# Redesigning an Antibody Fv Against a Helix-Turn-Helix Protein

The target is a helix-turn-helix protein from *Desulfacinum hydrothermale*.

Target sequence: MNRKRIEIKKWLLETGITQVSVAKATGASPAMVSRVISGERGRRRKGLSAAVIDYLERRGCPISSEESTA

Starting antibody Fv, heavy chain (H:) and light chain (L:), each numbered sequentially: VH: QVQLVETGGGLVQPGGSLRLSCEASEITISKYEMTWVRQAPGKGLEWVSLIAINGKTDLSDSLKGRFTVSRDNSKNTMNLEMNSLRAGDTAVYYCARADHGDTLGMDVWGQGTTVTVSS VL: AIQLTQSPSSLSASVGDRVTITCQATHDSYSIINWYQQKPGKAPKLLIYDASHLQTGVPSRFSGSGFGTTFTFTISSLQPEDIATYFCHQYSYLSSIFGPGTKVEIK

Structure prediction before any mutation:
Amino acid sequence: MNRKRIEIKKWLLETGITQVSVAKATGASPAMVSRVISGERGRRRKGLSAAVIDYLERRGCPISSEESTA
Amino acid sequence: QVQLVETGGGLVQPGGSLRLSCEASEITISKYEMTWVRQAPGKGLEWVSLIAINGKTDLSDSLKGRFTVSRDNSKNTMNLEMNSLRAGDTAVYYCARADHGDTLGMDVWGQGTTVTVSS
Amino acid sequence: AIQLTQSPSSLSASVGDRVTITCQATHDSYSIINWYQQKPGKAPKLLIYDASHLQTGVPSRFSGSGFGTTFTFTISSLQPEDIATYFCHQYSYLSSIFGPGTKVEIK
């Protein structure tokens, strides 16, 4: 598990936000939410995977704030 | 303890402008999604706008271009700028916070401020 | 989606009666549905969040259930202080949508 995924999972634990609640808020499936969090989805900024990323960013999740973009 | 107080309501003519403010106490509003909800006399609740924790904003489609929502973290306030007001904007305007965990309900509401648009 | 469907629009019941209100969500899976009570001249008050969870300090005679597109709010034994309008609310991260409300009165 890479550094970014550890930070995201830590943030979820600290806030108490569950992947099920993310699915509910965005209309995505729990499987899609899990894939976005793990980094398997989100490369293409379209559809429900993009909605999951946008929702998490709006909630203050560090899902897009990473050093690799530098 | 936790309290939201709206101010800035009043009587205004059609085409006029108003600025509403929501001041929070006992909480830091930048840690929550903050929402404006309005209620026309005798009618139901209508979502107006929100500010997300990361500062992104959204407004109801019918209000885009006329209303703007903002947050001033140094004053712990959320503001609603209302322009080109119409009779249909007459309502009690509430601010509310959404809980930041899984509860996702608006668990704190202000008492509301009344906007009346009348010629 | 413009507005949730909520039924009935009004009802009248006796003290002690079981009252049931339904809300229809705007899409066919995974919805966050909350329920609010609003008494005349007052701000709304959150009663139930995420379909079935009772907000702190809310009497246990209030409950909620549902999944998919149909959600139910119940008052197990109506009390005089429960005279109010009840709203369902569908949370979406891009917006919030309210039902039209159900006015509850005592016979």
């Amino acid at each position: 598990m890479n550094r970014k995924r550890i930070e995201i999972k830590k943030w979820l634990l600290e806030t108490g936000i569950t992947q099920v609640s993310v699915a509910k808020a965005t209309g995505a499936s729990p499987a899609m939410v899990s894939r976005v969090i793990s980094g398997e989805r989100g490369r293409r900024r379209k559809g429900l995977s993009a909605a999951v990323i946008d929702y998490l960013e709006r909630r203050g999740c560090p899902i897009s704030s990473e050093e690799s973009t530098a | 303890q936790v309290q939201l107080v709206e101010t800035g309501g009043g009587l205004v003519q059609p085409g006029g402008s108003l600025r509403l403010s929501c001041e929070a106490s006992e909480i830091t509003i930048s840690k929550y999604e903050m929402t404006w909800v309005r209620q026309a006399p005798g009618k139901g609740l209508e979502w107006v706008s929100l500010i997300a924790i990361n500062g992104k904003t959204d407004l109801s489609d019918s209000l885009k271009g006329r209303f703007t929502v903002s947050r001033d973290n140094s004053k712990n306030t959320m503001n609603l700028e209302m322009n080109s007001l119409r009779a249909g904007d007459t309502a009690v305007y509430y601010c509310a916070r959404a809980d930041h965990g899984d509860t996702l309900g608006m668990d704190v509401w202000g008492q509301g401020t009344t906007v009346t648009v009348s010629s | 989606a413009i507005q949730l469907t909520q039924s009935p629009s009004s009802l009248s019941a006796s003290v002690g009666d079981r009252v049931t209100i339904t809300c229809q969500a705007t899409h066919d899976s995974y919805s966050i549905i909350n329920w609010y009570q609003q008494k005349p001249g007052k701000a709304p008050k959150l009663l139930i969040y995420d379909a079935s969870h009772l907000q702190t300090g809310v009497p246990s005679r209030f409950s909620g259930s549902g999944f998919g597109t149909t959600f139910t709010f119940t008052i197990s034994s109506l009390q005089p202080e429960d005279i109010a309008t009840y709203f369902c609310h569908q949370y979406s991260y891009l917006s919030s949508i309210f039902g039209p409300g159900t006015k509850v009165e005592i016979k």

Every structure here, and every change in binding, is a computed prediction, not a measurement.

## Step 1: H:Ala52 and H:Lys56

The first mutations are H:alanine 52 to aspartate and H:lysine 56 to tryptophan, both in CDR-H2. The pair is strongly disfavored by the calculation, so the template stays as it was. In the template, H:Ala52 packs against target Arg58, while H:Lys56 also packs there and forms a salt bridge with target Asp54. The model finds no reliable placement for the variant. A likely factor is that tryptophan has no charge to offer Asp54.

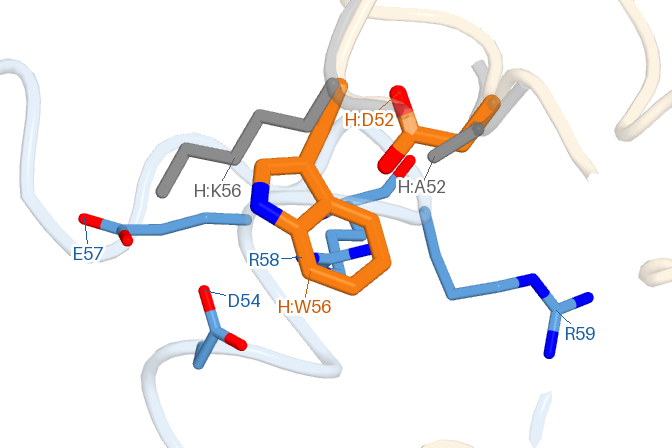
H:lysine 56 to tryptophan and H:alanine 52 to aspartate, laid onto the earlier pose near target Asp54, Glu57, Arg58 and Arg59; old side chains gray, new orange, target blue. Each close-up shows one of several predicted models, with close polar atoms joined by dashes; the discussion ignores those that don't recur across predictions.

## Step 2: H:Asn54, H:Leu104 and L:Tyr93

Three mutations come together: H:asparagine 54 to arginine, H:leucine 104 to valine and L:tyrosine 93 to serine. The variant is less likely to bind, by the model, and is set aside. L:Tyr93, in CDR-L3, spreads over target Thr26, Ala51, Asp54, Tyr55 and Arg58, and its backbone bonds to that of Ala25. H:Asn54 contacts Glu57 and Arg58; H:Leu104 only grazes Tyr55 and Arg59. The new pose is too uncertain to read, but serine probably covers far less surface than tyrosine.

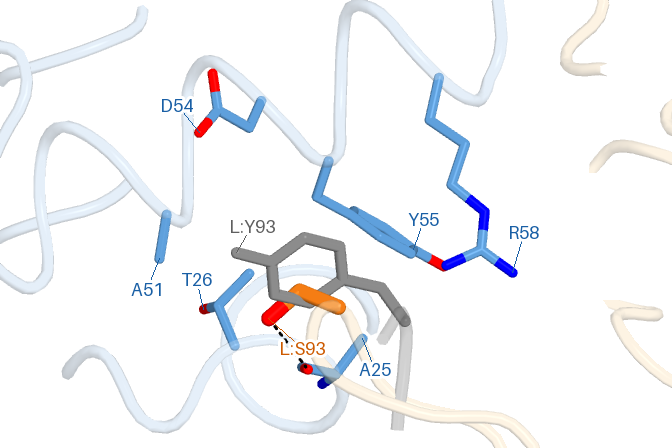
L:tyrosine 93 to serine, with target Ala25, Thr26, Ala51, Asp54, Tyr55 and Arg58.

## Step 3: H:Gly101, L:Ile32 and L:Tyr93

Next come H:glycine 101 to lysine, L:isoleucine 32 to tyrosine and L:tyrosine 93 to phenylalanine. Together they are strongly disfavored by the calculation, and the template is kept. It has the backbone of H:Gly101 hydrogen bonded to target Arg59, and L:Ile32 packed on Lys24 and Ala25. None of the replacements settles into a trustworthy position. One plausible cost is the lysine, which brings positive charge toward Arg59.

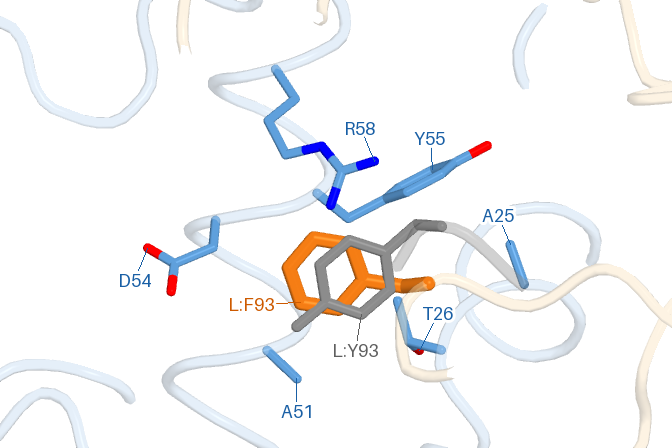
L:tyrosine 93 to phenylalanine, with target Ala25, Thr26, Ala51, Asp54, Tyr55 and Arg58.

## Step 4: H:Gly101, H:Asp102 and L:Asp50

H:glycine 101 becomes aspartate, H:aspartate 102 becomes glutamate and L:aspartate 50 becomes glutamate. The model rates this set much less likely to bind, and it is not carried forward. The template's H:Asp102, in CDR-H3, packs on target Ile17, Thr18 and Ser21 and hydrogen bonds with Thr18 and Ser21, while L:Asp50 forms a salt bridge with Lys24. Both glutamates keep the negative charge, so their extra length may be what fits poorly, though no dependable pose confirms it.

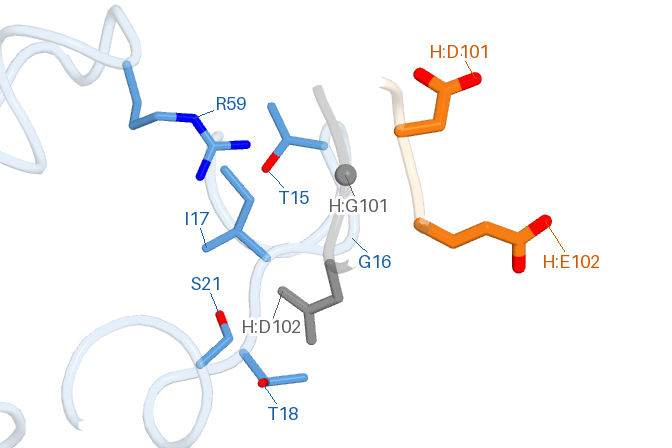
H:aspartate 102 to glutamate and H:glycine 101 to aspartate, laid onto the earlier pose near target Thr15, Gly16, Ile17, Thr18, Ser21 and Arg59.

## Step 5: H:Ile53 and L:Tyr93

The mutations are H:isoleucine 53 to valine and L:tyrosine 93 to aspartate. The calculation strongly disfavors them, leaving the template unchanged. H:Ile53 pairs backbone to backbone with target Arg58 and packs on Arg59; valine is a slightly smaller version of the same greasy side chain. The change at L:93 is more drastic: it swaps a broad aromatic ring for an acid near target Asp54, where like charges would be expected to repel. The variant's own contacts cannot be resolved.

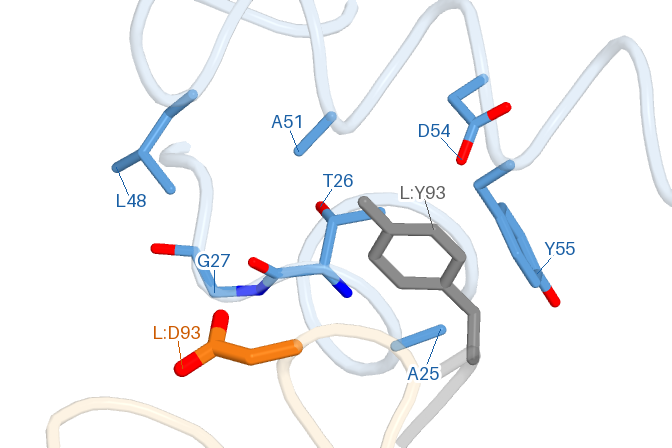
L:tyrosine 93 to aspartate, laid onto the earlier pose near target Ala25, Thr26, Gly27, Leu48, Ala51, Asp54 and Tyr55.

## Step 6: H:Ile53 and L:Ser92

H:isoleucine 53 to tyrosine is tried with L:serine 92 to methionine. This variant is disfavored by the calculation, and the template stands. Both replacements are larger than the originals: one sits where H:Ile53 packs on target Arg59, the other where L:Ser92 just brushes Ala25. Crowding is a reasonable suspicion, but the modelled pose is too vague to show it.

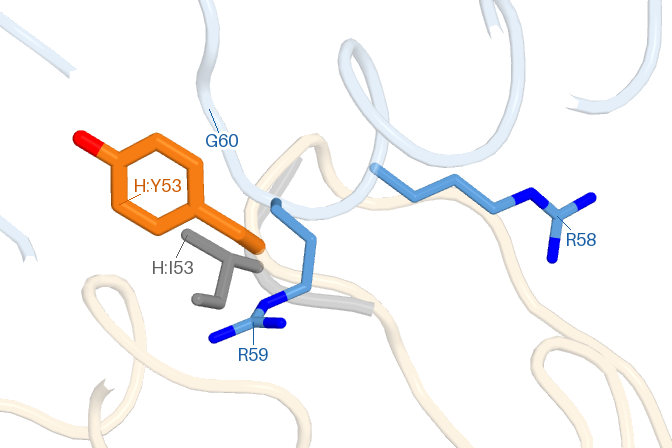
H:isoleucine 53 to tyrosine, with target Arg58, Arg59 and Gly60.

## Step 7: H:His100 and L:Tyr30

H:histidine 100 to proline, in CDR-H3, joins L:tyrosine 30 to serine, in CDR-L1. The pair is favored by the calculation and becomes the new template. H:His100 only skims target Arg59, whereas the backbone of H:Pro100 hydrogen bonds to it. On the light chain, L:Tyr30 packs on Lys24 and Pro30, and L:Ser30 keeps just a light touch on Lys24. The new bond may outweigh the lost packing, but the two mutations are not separated.

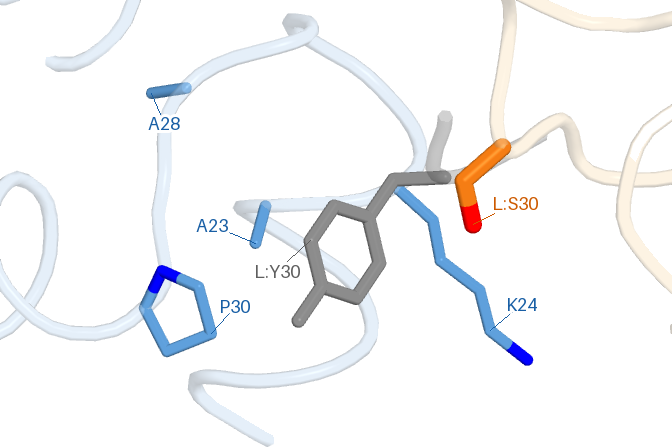
L:tyrosine 30 to serine, with target Ala23, Lys24, Ala28 and Pro30.

## Step 8: H:Ile53 and L:Tyr93

H:isoleucine 53 to valine and L:tyrosine 93 to aspartate return, now on the new template. Again the model finds them much less likely to bind, and neither is kept. L:Tyr93 still packs across target Thr26, Ala51, Asp54, Tyr55 and Arg58. The changes at H:100 and L:30 do not rescue the pair, which fits an acid being unwelcome beside Asp54.

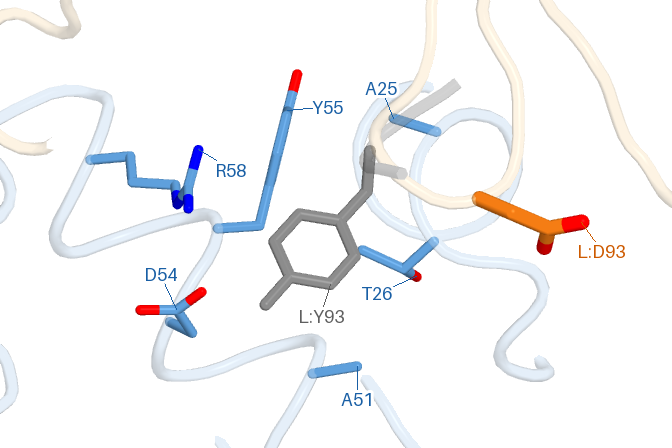
L:tyrosine 93 to aspartate, laid onto the earlier pose near target Ala25, Thr26, Ala51, Asp54, Tyr55 and Arg58.

## Step 9: H:Asn54 and L:Tyr93

Here H:asparagine 54 turns to arginine and L:tyrosine 93 to phenylalanine. The result is strongly disfavored by the calculation; the template remains. H:Asn54 packs on target Glu57 and Arg58 and pairs with Arg58 through the backbone. Arginine there would set one positive charge near another, a likely handicap. Phenylalanine keeps the ring but loses tyrosine's hydroxyl. With no clear pose, the blame cannot be divided.

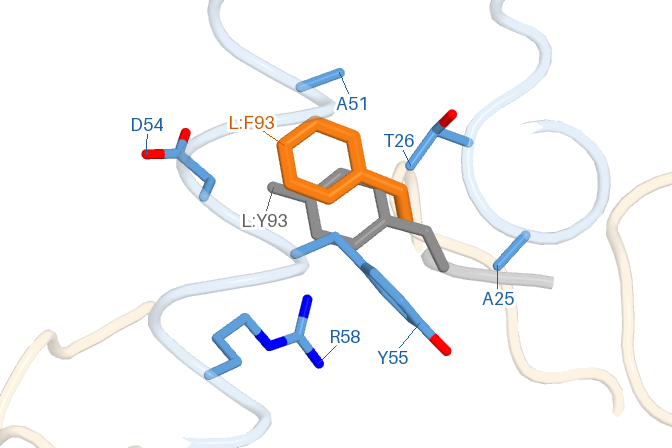
L:tyrosine 93 to phenylalanine, with target Ala25, Thr26, Ala51, Asp54, Tyr55 and Arg58.

## Step 10: H:Pro100 and L:Tyr93

H:proline 100 to asparagine is paired with L:tyrosine 93 to aspartate. By the model, this variant is much less likely to bind, and the template holds. The template's H:Pro100 bonds to target Arg59 through its backbone; whether asparagine could do the same is unclear, since the pose is unreliable. Aspartate at L:93 once more gives up the aromatic surface and faces Asp54.

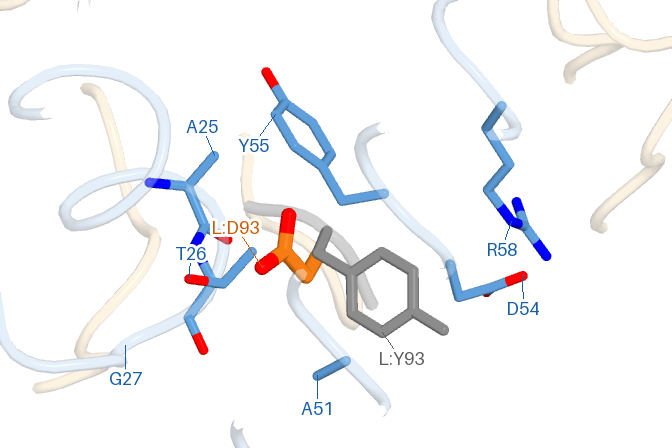
L:tyrosine 93 to aspartate, laid onto the earlier pose near target Ala25, Thr26, Gly27, Ala51, Asp54, Tyr55 and Arg58.

## Step 11: H:Leu104 and L:Tyr93

The mutations are H:leucine 104 to isoleucine and L:tyrosine 93 to leucine. They are disfavored by the calculation and dropped. This time the contacts are legible. H:Ile104 grazes target Tyr55 and Arg59 just as leucine does. L:Leu93 pairs with the backbone of Ala25 and packs on Ala51 and Tyr55, but no longer on Thr26, Asp54 or Arg58. The smaller, non-aromatic side chain probably covers too little, even though H:Asp99 gains a backbone hydrogen bond to Arg59.

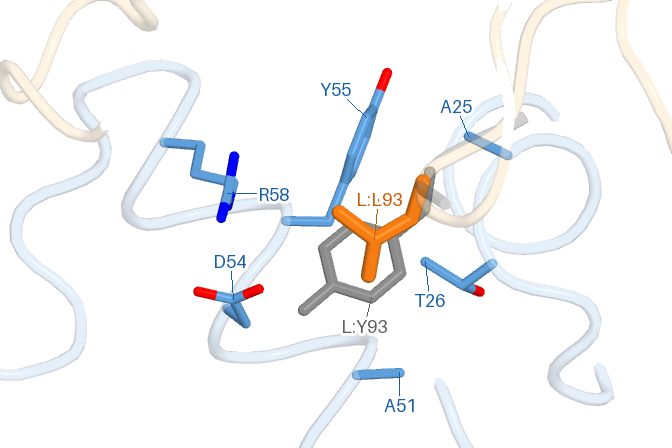
L:tyrosine 93 to leucine, with target Ala25, Thr26, Ala51, Asp54, Tyr55 and Arg58.

## Step 12: H:Asp99, L:Ile32 and L:Tyr91

H:aspartate 99 to leucine, L:isoleucine 32 to phenylalanine and L:tyrosine 91 to phenylalanine are made together. The calculation strongly disfavors the trio, and the template is retained. L:Ile32 packs on target Lys24 and Ala25; H:Asp99 and L:Tyr91 make only glancing contact, with Arg59 and with Ala25 and Tyr55 respectively. All three changes remove polarity or add bulk, but without a firm pose the cause stays open.

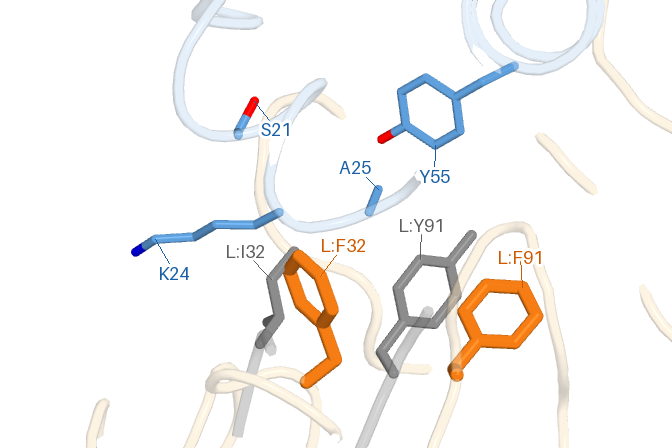
L:isoleucine 32 to phenylalanine and L:tyrosine 91 to phenylalanine, with target Ser21, Lys24, Ala25 and Tyr55.

## Step 13: H:Thr103 and L:Ser31

H:threonine 103 to lysine accompanies L:serine 31 to alanine. The variant is more likely to bind, by the model, and both mutations enter the template. Yet H:103 has no steady target contact before or after, and L:31 merely brushes target Lys24 in either form. The contacts do not explain the gain.

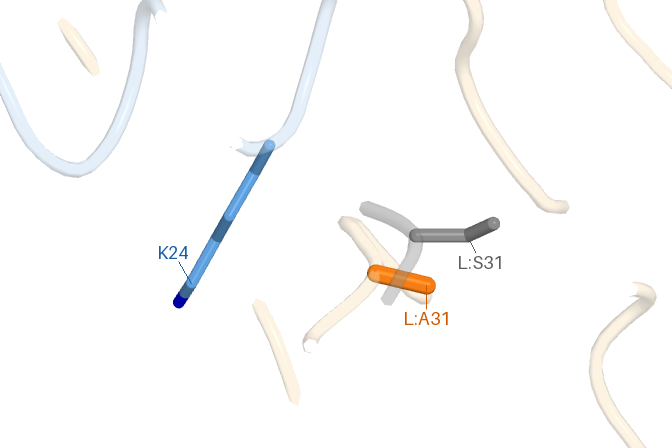
L:serine 31 to alanine, with target Lys24.

## Step 14: H:Asp102, L:Ser92 and L:Tyr93

Three mutations follow: H:aspartate 102 to tyrosine, L:serine 92 to methionine and L:tyrosine 93 to lysine. They are strongly disfavored by the calculation and not adopted. H:Tyr102 packs only on target Ser21, losing aspartate's hydrogen bonds and its packing on Ile17 and Thr18. L:Lys93 keeps the backbone pairing with Ala25 but none of tyrosine's packing, nor its hydrogen bond to Asp54. New contacts from H:Asp99 and L:Leu94 apparently do not compensate.

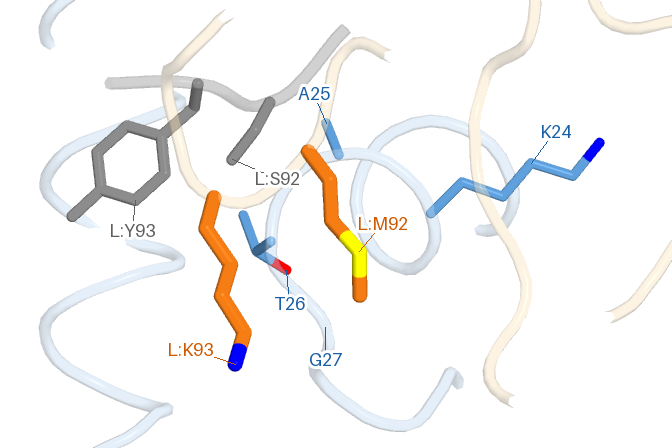
L:tyrosine 93 to lysine and L:serine 92 to methionine, with the old binder laid onto the new pose near target Lys24, Ala25, Thr26 and Gly27.

## Step 15: H:Glu33, H:Ala98 and H:Asp99

H:glutamate 33 becomes glutamine, H:alanine 98 becomes isoleucine and H:aspartate 99 becomes glycine. The set is favored by the calculation and forms the new template. H:Gln33 now packs on target Arg59, which glutamate did not steadily touch. H:Asp102 gains a backbone pairing with Gly16, and L:Tyr91 packs on Tyr55. Charge alone would not foretell this, since two acids leave a region near an arginine; the added contacts are the likelier reason, with credit shared.

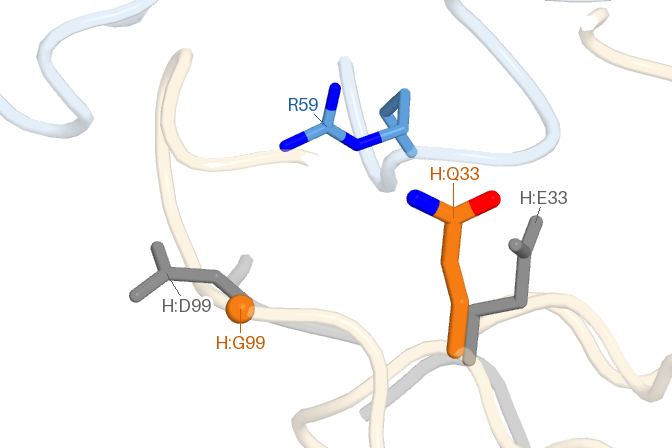
H:glutamate 33 to glutamine and H:aspartate 99 to glycine, with target Arg59.

## Step 16: H:Gly101 and L:Ser30

H:glycine 101 to threonine is combined with L:serine 30 to glycine. The calculation disfavors the pair, so the template does not change. H:Thr101 preserves the backbone hydrogen bond to target Arg59, but H:Asp102 loses its pairing with Gly16, and L:Gly30 only grazes Lys24, where serine packs. Threonine's added bulk may disturb the neighboring aspartate.

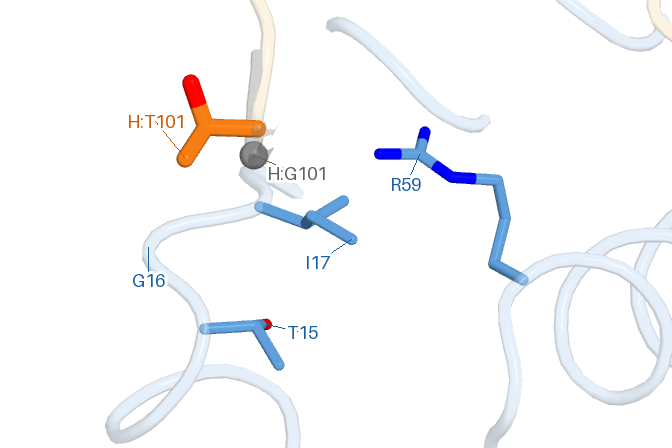
H:glycine 101 to threonine, with target Thr15, Gly16, Ile17 and Arg59.

## Step 17: H:Lys56, L:Ser30 and L:Ala31

H:lysine 56 to glutamate, L:serine 30 to alanine and L:alanine 31 to lysine are tested together. The model calls the variant about as likely to bind as the template, which is therefore kept. H:Glu56 sits close to target Asp54, a like charge, but forms a salt bridge with Arg58 in place of the one lysine makes with Asp54. That exchange may roughly balance. L:Ala30 and L:Lys31 only brush Lys24, and L:Tyr93 loses its hydrogen bond to Asp54.

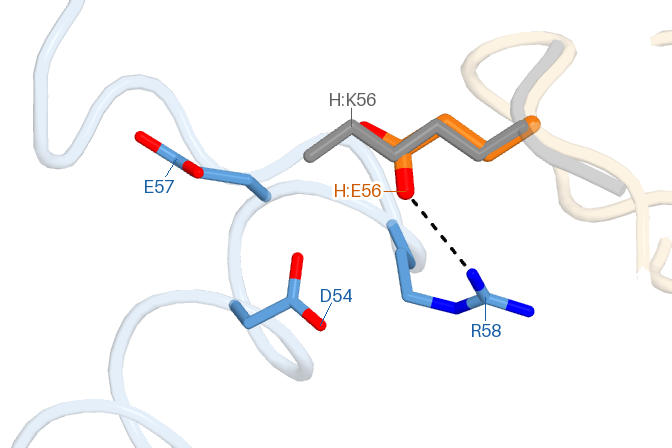
H:lysine 56 to glutamate, with target Asp54, Glu57 and Arg58.

## Step 18: H:Leu104 and L:Asp50

H:leucine 104 to proline is joined by L:aspartate 50 to glutamate. Together they are strongly disfavored by the calculation, and the template is untouched. L:Glu50 keeps the salt bridge with target Lys24. H:Pro104 loses its light contact with Tyr55 and Arg59, while backbone pairings of H:Asn54 with Arg58 and H:Asp102 with Gly16 vanish, as does packing on Ser21. Proline's rigidity may upset the loop, though glutamate's share is unknown.

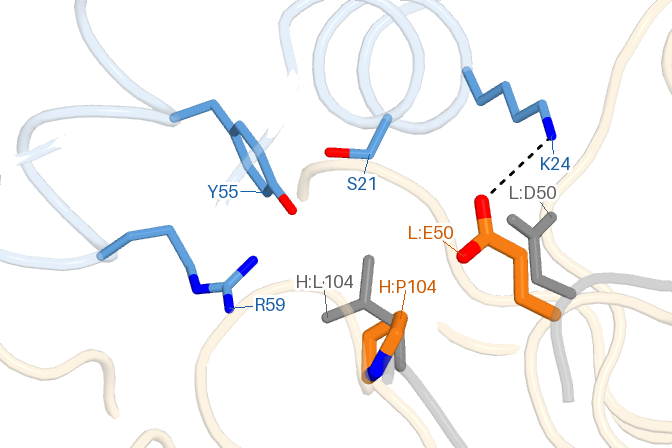
L:aspartate 50 to glutamate and H:leucine 104 to proline, with target Ser21, Lys24, Tyr55 and Arg59.

## The best design and what this target wants

The overall best is the template formed at step 15, strongly favored over the starting design by the calculation. It carries H:Gln33, H:Ile98, H:Gly99, H:Pro100, H:Lys103, L:Ser30 and L:Ala31.

Final design: VH: QVQLVETGGGLVQPGGSLRLSCEASEITISKYQMTWVRQAPGKGLEWVSLIAINGKTDLSDSLKGRFTVSRDNSKNTMNLEMNSLRAGDTAVYYCARIGPGDKLGMDVWGQGTTVTVSS VL: AIQLTQSPSSLSASVGDRVTITCQATHDSSAIINWYQQKPGKAPKLLIYDASHLQTGVPSRFSGSGFGTTFTFTISSLQPEDIATYFCHQYSYLSSIFGPGTKVEIK

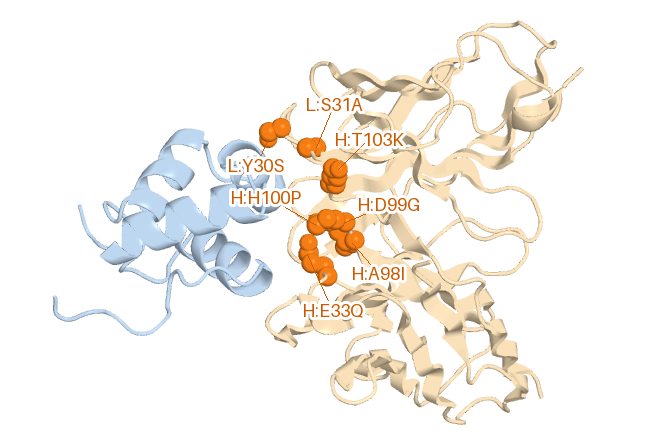
The whole final complex, target pale blue and binder pale orange, with side chains that differ from the start as orange spheres.

The predictions favor tyrosine at L:93, where a broad aromatic ring with a hydroxyl covers target Thr26, Ala51, Asp54 and Tyr55. Serine, phenylalanine, leucine, lysine and aspartate all appear only in disfavored variants, though always beside other mutations. They also favor keeping aspartate at H:102, for its polar contacts with Thr18 and Ser21, and at L:50, facing Lys24; glutamate can still reach Lys24, so the case there is less certain.

At H:56 a charged side chain suits the site: lysine pairs with Asp54, and glutamate, pairing with Arg58, does about as well in its combination. H:54 seems best left as asparagine, not a second positive charge beside Arg58, and H:53 as isoleucine. Glycine at H:101 looks safest, since lysine, aspartate and threonine all came with losses. L:Ile32 and H:Leu104 are also better left alone, on evidence that is again shared.

Near Arg59, the predictions favor glutamine at H:33 and proline at H:100, each credited only as part of a group. At L:30, small serine does well, and packing on Lys24 does not require tyrosine. The main things to avoid are an acid near Asp54 without a basic partner, extra positive charge near the arginines, and bulk or rigidity that disturbs CDR-H3.